Designing a minibinder against Rpo4

A tyrosine sits on a helix of Rpo4, with isoleucines, leucines and a valine nearby and a loop carrying charged residues off to one side. That surface is the site for a 69-residue minibinder. Rpo4 is a subunit of DNA-directed RNA polymerase, here from the TACK group of archaea. All the structures below are computer-generated, and the effects on binding are predicted from them, not measured.

Target sequence: MSEEVGRKILGKEPISIPELKEILDSLDIPDEELPPITIKVKEYINKFSKITPEKAKSLKRKLMELDGVDEEKAVQIINILPRSTEEIKEIFYEKVILGDLPDKILNILKEEKVI

Starting binder: GRYALFFYRNALEVEAPDGRVFEFELDPERGFVPVPDSLSAEDDEALAEALAENGVAPVDPSRPRRLLQ

Modelled complex:
């Protein structure tokens, strides 16, 4: 039984912009039938989707291998593609001590050629 | 001010500059549909017009995600 709880945000699973673009592109809904909010989201996603959905999925798995990077943080990193440890630290604003995690994240992004 | 968007696999949250959060569920046949289902068509259209007029902020690492009040 998979419905539940209003069907709205079961688990609030974060999704990266490239993955959401894949989902929206797969929907068979004419643009003329889309609600105005959905049109604005499609415009936003087309503007800010910087990597393929396949690369986003692969990068998410690799980032989450790091201690301290949960799925929400991995998705934020993918959506932002930070170019410095300072930008990465801002994603982790609630943590007092990060150690070398920002450097490790930045290295992964460079090795994967997404920045 | 600008609006912010937060994406989930089956949902969308739209945060207004004043901190109000509007929630949508992704319907495979209709796109993003407001939740709770109390939003009128005028409210949905007004929100879309406000997004167009005020713009949507880029993803901003310095802005913490606002939880629903």
């Amino acid at each position: 039984m998979s419905e539940e709880v209003g069907r709205k945000i079961l688990g609030k699973e974060p999704i990266s912009i490239p993955e959401l673009k894949e989902i929206l592109d797969s929907l068979d809904i004419p643009d003329e039938e889309l609600p105005p909010i959905t049109i604005k989201v499609k415009e936003y996603i087309n503007k800010f989707s910087k990597i393929t959905p396949e690369k986003a999925k692969s990068l998410k798995r690799k980032l989450m291998e790091l201690d301290g990077v949960d799925e929400e943080k991995a998705v934020q990193i993918i959506n932002i593609l930070p170019r410095s440890t300072e930008e990465i630290k801002e994603i982790f604003y609630e943590k007092v001590i990060l150690g070398d995690l920002p450097d490790k994240i930045l290295n992964i992004l460079k090795e994967e050629k997404v920045i | 001010g600008r609006y912010a968007l937060f994406f989930y696999r089956n949902a969308l949250e739209v945060e207004a500059p004043d901190g109000r959060v509007f929630e949508f569920e992704l319907d495979p046949e209709r796109g993003f549909v407001p939740v709770p289902d109390s939003l009128s068509a005028e409210d949905d259209e007004a929100l879309a017009e406000a997004l167009a007029e005020n713009g949507v902020a880029p993803v901003d690492p310095s802005r913490p995600r606002r939880l629903l009040q």

The tyrosine is target Y44. At the start, the binder's first strand lays L5 and F7 against it, with F7 also reaching target I17, L20 and I45. Binder F32 rests on target L24, T38 and V41, the binder's helix covers target P36, I37 and K40, and a long loop runs past target Y44 and F48. Each round makes substitutions in the binder and is compared with the baseline, the best design so far.

Round 1: What does F32Y+P58L do?

Result: The pair is expected to enhance affinity and becomes the baseline. Binder Y32 keeps the backbone hydrogen bond to target T38 and the contacts with T38 and V41, while binder L26 takes over against target L24. Binder L58 gives up proline's contact with target F48, and its loop loses the hydrogen bonds to target Y44. Since the loop seems to lose out, Y32 is the likelier source of the gain, though neither change is tried alone.

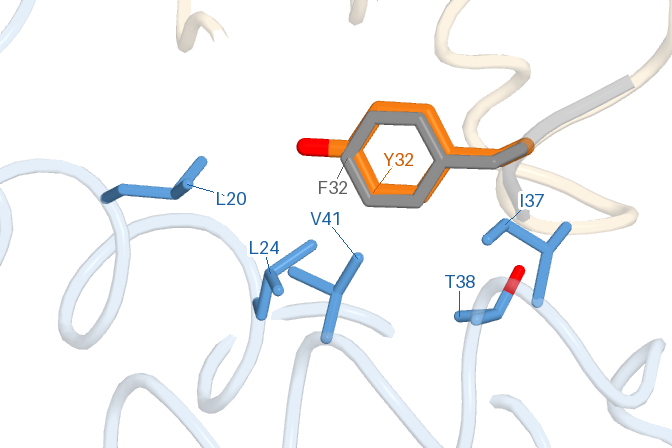
F32Y near target L24, T38 and V41, with the old side chain gray, the new one orange and target residues blue. In every panel, a dashed line is a polar contact in that particular model; some don't hold up in repeat predictions, and the text doesn't count them.

Round 2: How does D44E+E45Q fare?

Result: It is predicted to be harmless but no help, so the baseline stays. Neither original helix residue holds a steady contact in this baseline. The longer binder E44 only grazes target P35, P36 and I37, and Q45 brushes P36, apparently too lightly to matter.

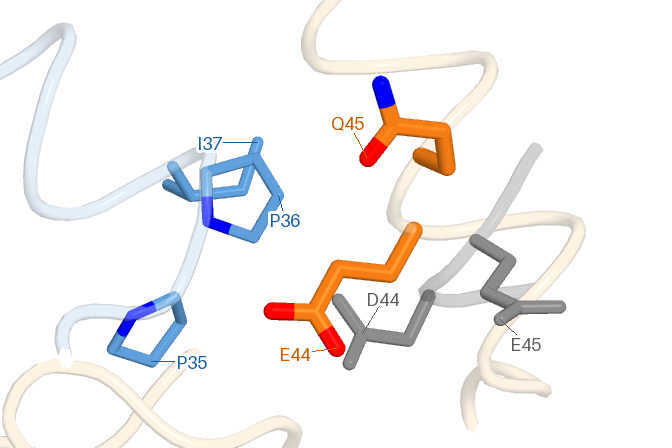
D44E+E45Q beside target P35, P36 and I37.

Round 3: What about N10H+E23L+P28F?

Result: The calculation strongly disfavors it, and cannot place the binder reliably. Binder N10 and P28, both in loops, have only glancing contacts in the baseline, but E23 forms a salt bridge with target K12 that leucine cannot make. That loss may contribute, as may removing a proline that stiffens its loop.

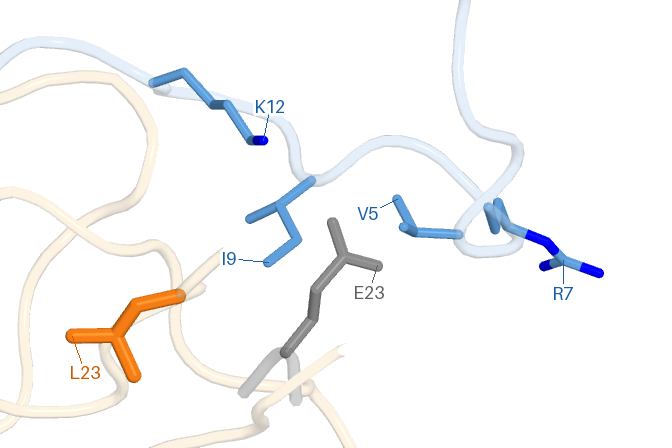
E23L laid onto the baseline pose, near target R7, I9 and K12.

Round 4: What happens with R9E+L12E?

Result: Binding is predicted to weaken sharply, with no dependable pose. Binder R9, in the loop after the first strand, pairs with target E13 and E19, so glutamate there could turn attraction into repulsion. L12E also puts a charge where the second strand meets target I37. Their shares of the damage cannot be separated.

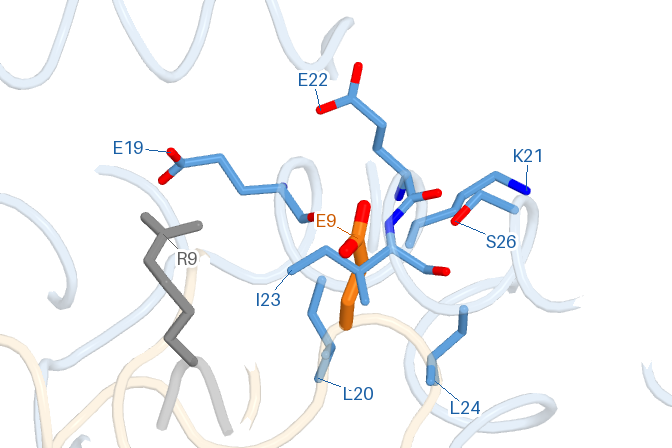
R9E laid onto the baseline pose, with target E19, E22 and I23.

Round 5: Where does N10K+A11L+L12Q lead?

Result: It is expected to reduce affinity greatly, and the binder's placement becomes uncertain. Binder L12 is the only one of the three with a firm contact, against target I37, and glutamine is more polar. But the run of changes could equally disturb the turn into the second strand, so the cause is unclear.

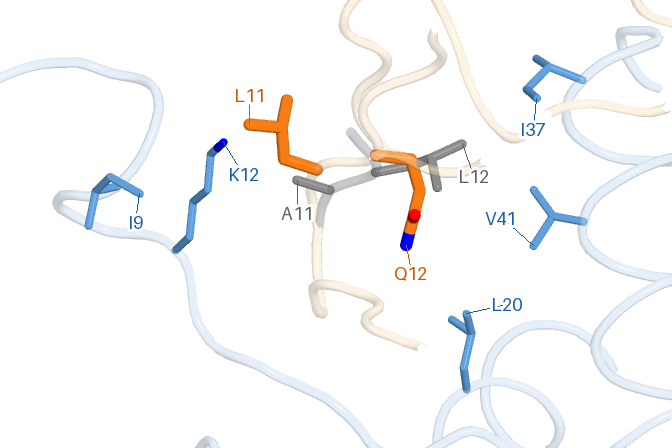
A11L+L12Q with target K12, I37 and V41.

Round 6: What comes of L12A+E23A+G31S?

Result: This set is predicted to be very harmful, leaving no trustworthy pose. The alanines shorten the binder side chains that reach target I37 and K12. Binder G31 lies close to target I29, L34 and T38, where even serine might be crowded or fail to adopt glycine's backbone shape.

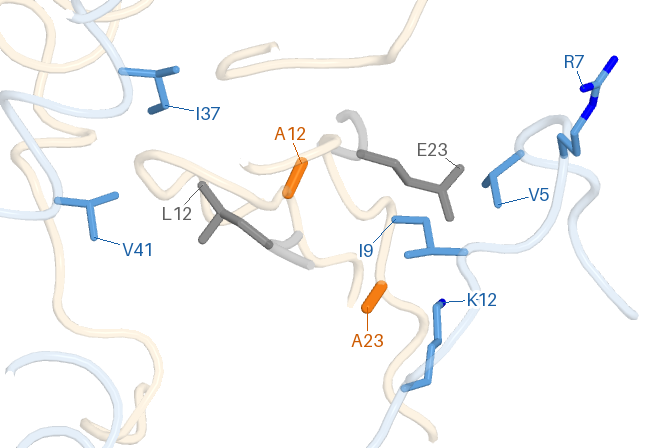
E23A+L12A laid onto the baseline pose, near target K12, I37 and V41.

Round 7: And D27S+G31S+V59R?

Result: Binding is predicted to diminish steeply, and the binder finds no settled position. Binder D27 and V59 have no steady target partner in the baseline, so lost contacts explain little. G31S recurs from round 6, which casts suspicion on it without isolating it.

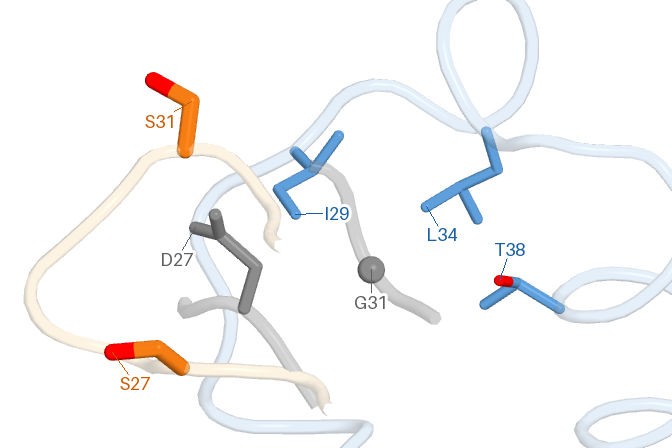
G31S+D27S laid onto the baseline pose, near target I29, L34 and T38.

Round 8: What is the effect of F7E+A11P+P28E?

Result: It is heavily disfavored by the calculation. Binder E7 keeps the backbone hydrogen bond to target I15 but loses the ring's contacts with target I17, L20 and I45. The pose shifts, and binder R9 loses its salt bridge to target E13. P11 and E28 add no firm contact. A carboxylate is a poor match for an oily patch, which makes F7E the leading suspect.

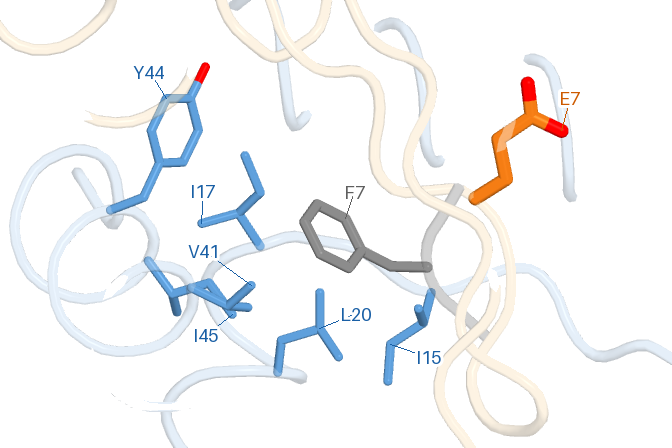
F7E among target I15, I17, L20 and I45.

Round 9: How about F7M+L12Y+R65D?

Result: A large drop in affinity is predicted, and the pose is unresolved. Methionine is hydrophobic but may not fill the space among target I17, L20 and I45 as binder F7 does. Tyrosine adds bulk beside target I37, and R65D reverses a charge where the binder's tail makes a backbone hydrogen bond to target Y93. Any of these could contribute.

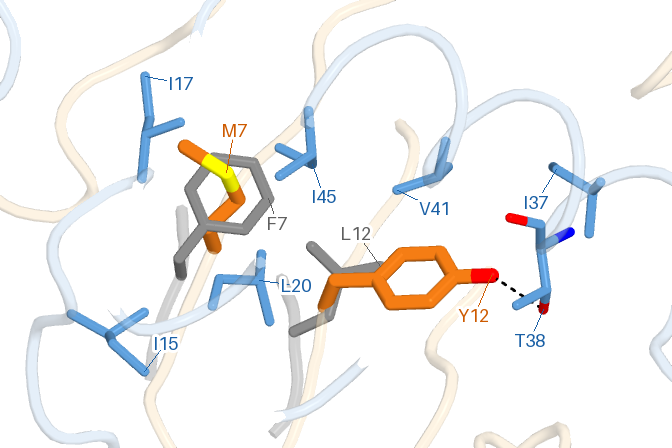
F7M+L12Y with target I17, L20, I37 and I45.

Round 10: What does D44E+L58P+V59P bring?

Result: It is predicted to strengthen binding and becomes the baseline. The restored binder P58 meets target F48 again, and P59 nestles against target Y44, F48 and N79, where valine had no steady contact. Binder A57 regains its backbone hydrogen bond to target Y44, and E44 settles on target P36 and I37, although binder F7 loses its backbone bond to target I15. Proline rings stack well on aromatics and stiffen a loop, a plausible reason for the gain given that D44E brought none in round 2.

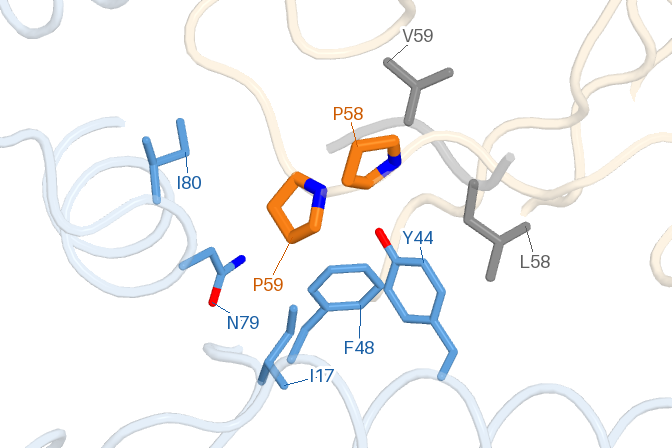
V59P+L58P near target Y44, F48 and N79, with the old binder laid onto the new pose.

Round 11: What follows from F7K+V56L?

Result: The pair is expected to reduce affinity severely, with no credible pose. Binder F7 now touches target I17, L20, V41, Y44 and I45, and lysine would bring a charge into that nonpolar cluster. V56L is chemically milder, though it enlarges a loop residue already against target Y44.

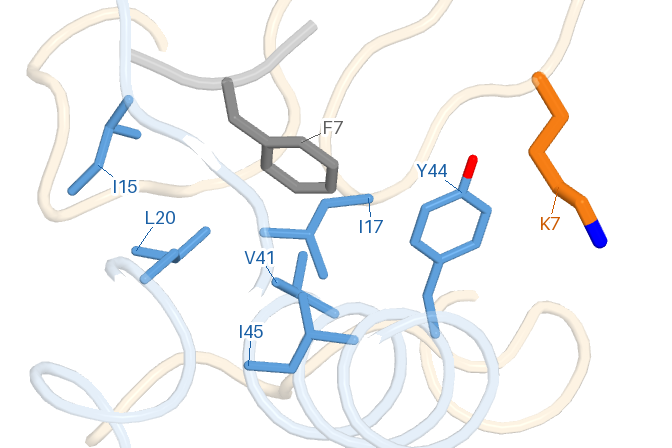
F7K laid onto the baseline pose, among target I17, L20, V41, Y44 and I45.

Round 12: How does R9N+L12E+R63W compare?

Result: Predicted binding is about the same, and the baseline stays. Binder N9 loses the salt bridge to target E13 but hydrogen-bonds to its backbone, and it takes a positive charge away from target K60. Binder E12 only skims target I37 and V41, and W63 finds no steady partner. New backbone bonds, from binder F7 to target I15 and binder N10 to target L10, may compensate. L12E is tolerated here, which points toward R9E in round 4, although that baseline differs.

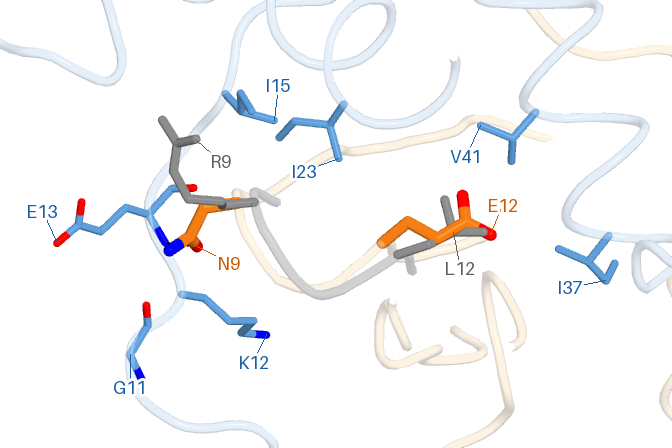
R9N+L12E with target E13, I15, I37 and V41.

Round 13: What does L5R+F7K+L47F do?

Result: It is predicted to weaken binding drastically, and no reliable pose emerges. Both first-strand residues that lean on target Y44 become positively charged, while binder position 47 grows bulkier against target I37. As in round 11, charge on the hydrophobic face is a likely problem.

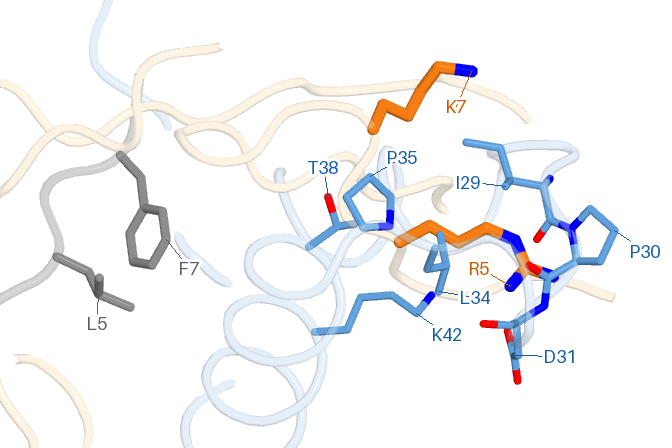
F7K+L5R laid onto the baseline pose, with target L34, T38 and K42.

Round 14: What about F7E+Y8Q+E13Y?

Result: The calculation disfavors it by a wide margin and leaves the pose in doubt. Binder Y8 lies against target K12 and E13, and the binder's own E13 forms a salt bridge with target K12 that tyrosine cannot keep. Still, the loss of F7 is the common thread with rounds 8, 9, 11 and 13.

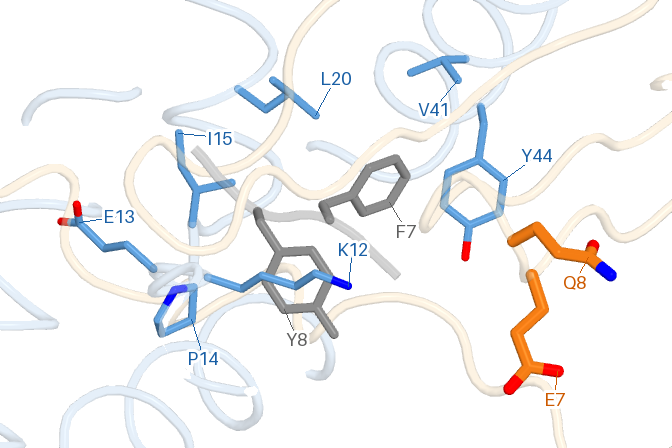
F7E+Y8Q laid onto the baseline pose, near target K12, E13, L20 and Y44.

Round 15: How does E23A+E44V+P58V turn out?

Result: It is predicted to diminish binding greatly. Binder A23 drops the salt bridge to target K12, and V44 keeps just a faint touch on target I37. Binder V58 contacts target Y44 in place of F48, while its neighbors A57 and P59 lose their hold on that tyrosine. Several parts of the interface loosen at once, so no single substitution can be blamed.

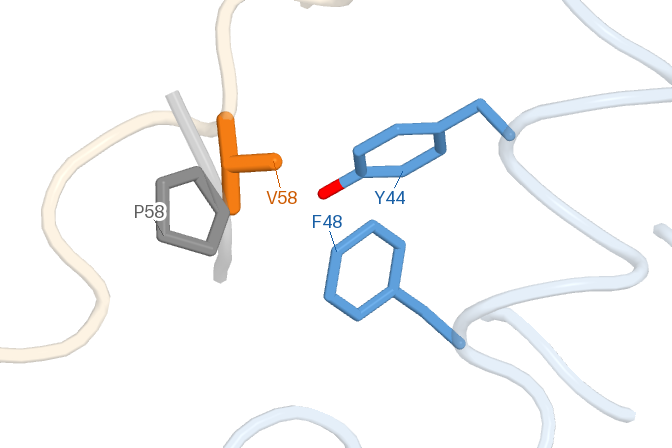
P58V beside target Y44 and F48.

Round 16: What happens with R9K+A57L+P59V?

Result: This combination is predicted to be highly harmful. Binder K9 keeps the backbone bond to target E13 but not the salt bridge, a loss tolerated in round 12. The loop looks more important: binder L57 loses the hydrogen bond to target Y44, V59 has no steady contact, and P58 leaves target F48 as the pose shifts. This fits the idea that P59 holds the loop against the aromatic pair.

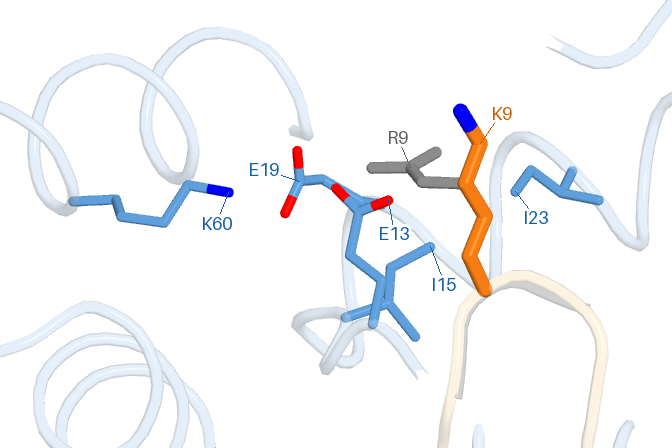
R9K near target E13, I15, E19 and K60.

Round 17: What is the effect of Y8G+R9L?

Result: Affinity is expected to stay roughly level, so the baseline is unchanged. The binder loses Y8's contacts with target K12 and E13, along with R9's salt bridge. In exchange, binder L9, N10 and A11 form backbone hydrogen bonds with target G11, and L9 keeps the one to target E13. Backbone pairing seems able to stand in for side chains along this edge.

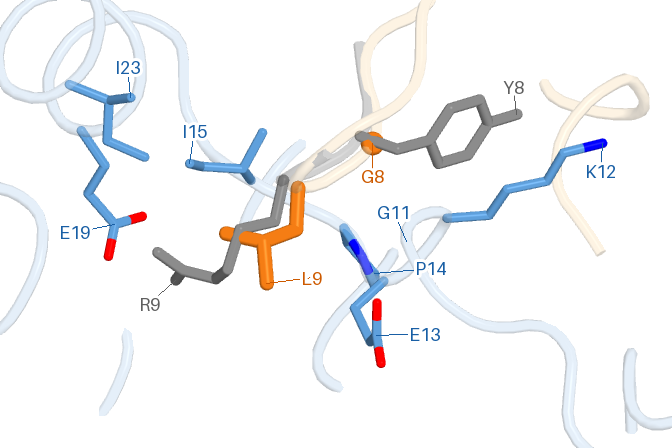
R9L+Y8G along target G11, K12, E13 and I15.

Round 18: Where does Y8N+A11R+E45Q lead?

Result: It is predicted to boost binding and becomes the baseline. The pose shifts, with the smaller binder N8 still touching target E13, N10 hydrogen-bonding to that glutamate, and F7 gaining target I15. On the helix, binder Q45 settles against target P36, and E44 bonds to the backbone of target I37. R11 has no steady contact, and the salt bridges from binder R9 to target E13 and binder E13 to target K12 disappear. The gain may come from better overall seating, with no one substitution shown to cause it.

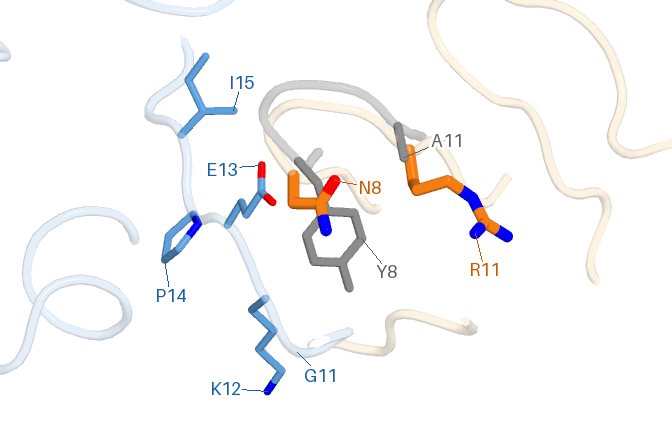
Y8N+A11R beside target G11, K12, E13 and I15.

Round 19: What comes of R9K+F24M+V56K?

Result: Binding is predicted to weaken a great deal, and the binder cannot be placed with confidence. F24M removes the third strand's ring from target I37, and V56K puts a long, charged side chain where valine rests on target Y44. These look more costly than the conservative R9K, although R9K also appears in the poor result of round 16.

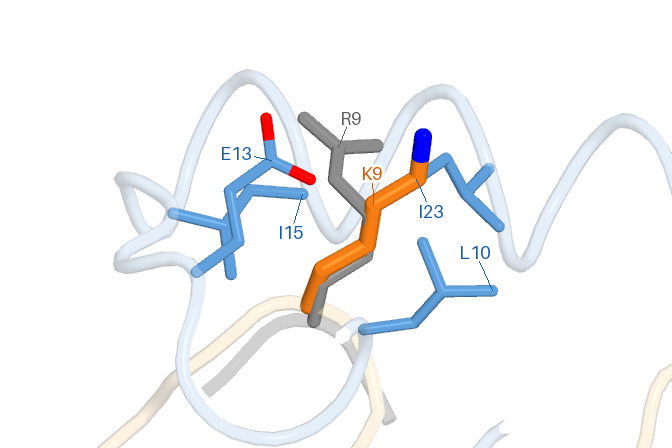
R9K near target L10, E13, I15 and I23.

The best design is the round 18 baseline, which differs from the start by Y8N+A11R+F32Y+D44E+E45Q+V59P. It is strongly favored over the start by the calculation, and its interface is predicted with confidence.

Final binder: GRYALFFNRNRLEVEAPDGRVFEFELDPERGYVPVPDSLSAEDEQALAEALAENGVAPPDPSRPRRLLQ

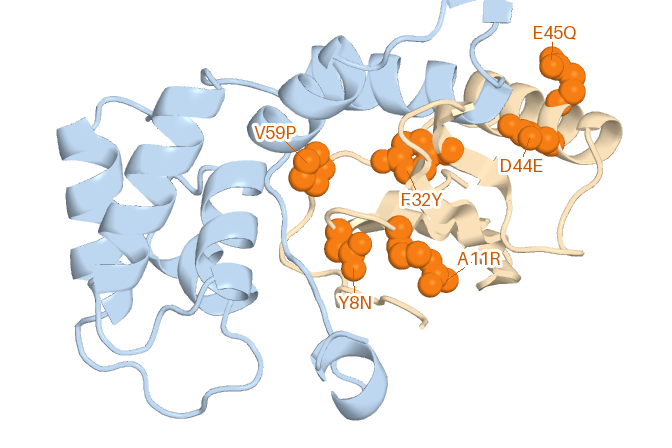
The final complex, with the target pale blue, the binder pale orange and the side chains that differ from the start as orange spheres.

The predictions favor a binder that covers the target's hydrophobic helical surface. They favor phenylalanine at binder position 7, against target I15, I17, L20 and Y44: every variant replacing it fares far worse, though always alongside other changes. Nonpolar L5 and V56 flank the target tyrosine, and prolines at binder 58 and 59 suit target Y44 and F48. The best design also sets an aromatic Y32 on target L24, T38 and V41, covers target I37 with F24 and L47, and reaches target P36 with the long polar side chains of E44 and Q45.

Along target G11 to I15, the predictions favor backbone hydrogen bonding and allow varied side chains at binder 8 and 9, with the salt bridge to target E13 dispensable. They argue against charges at binder 5, 7 and 56 and against giving up P59. More tentatively, they discourage an acid at binder 9 and the replacement of E23 or G31.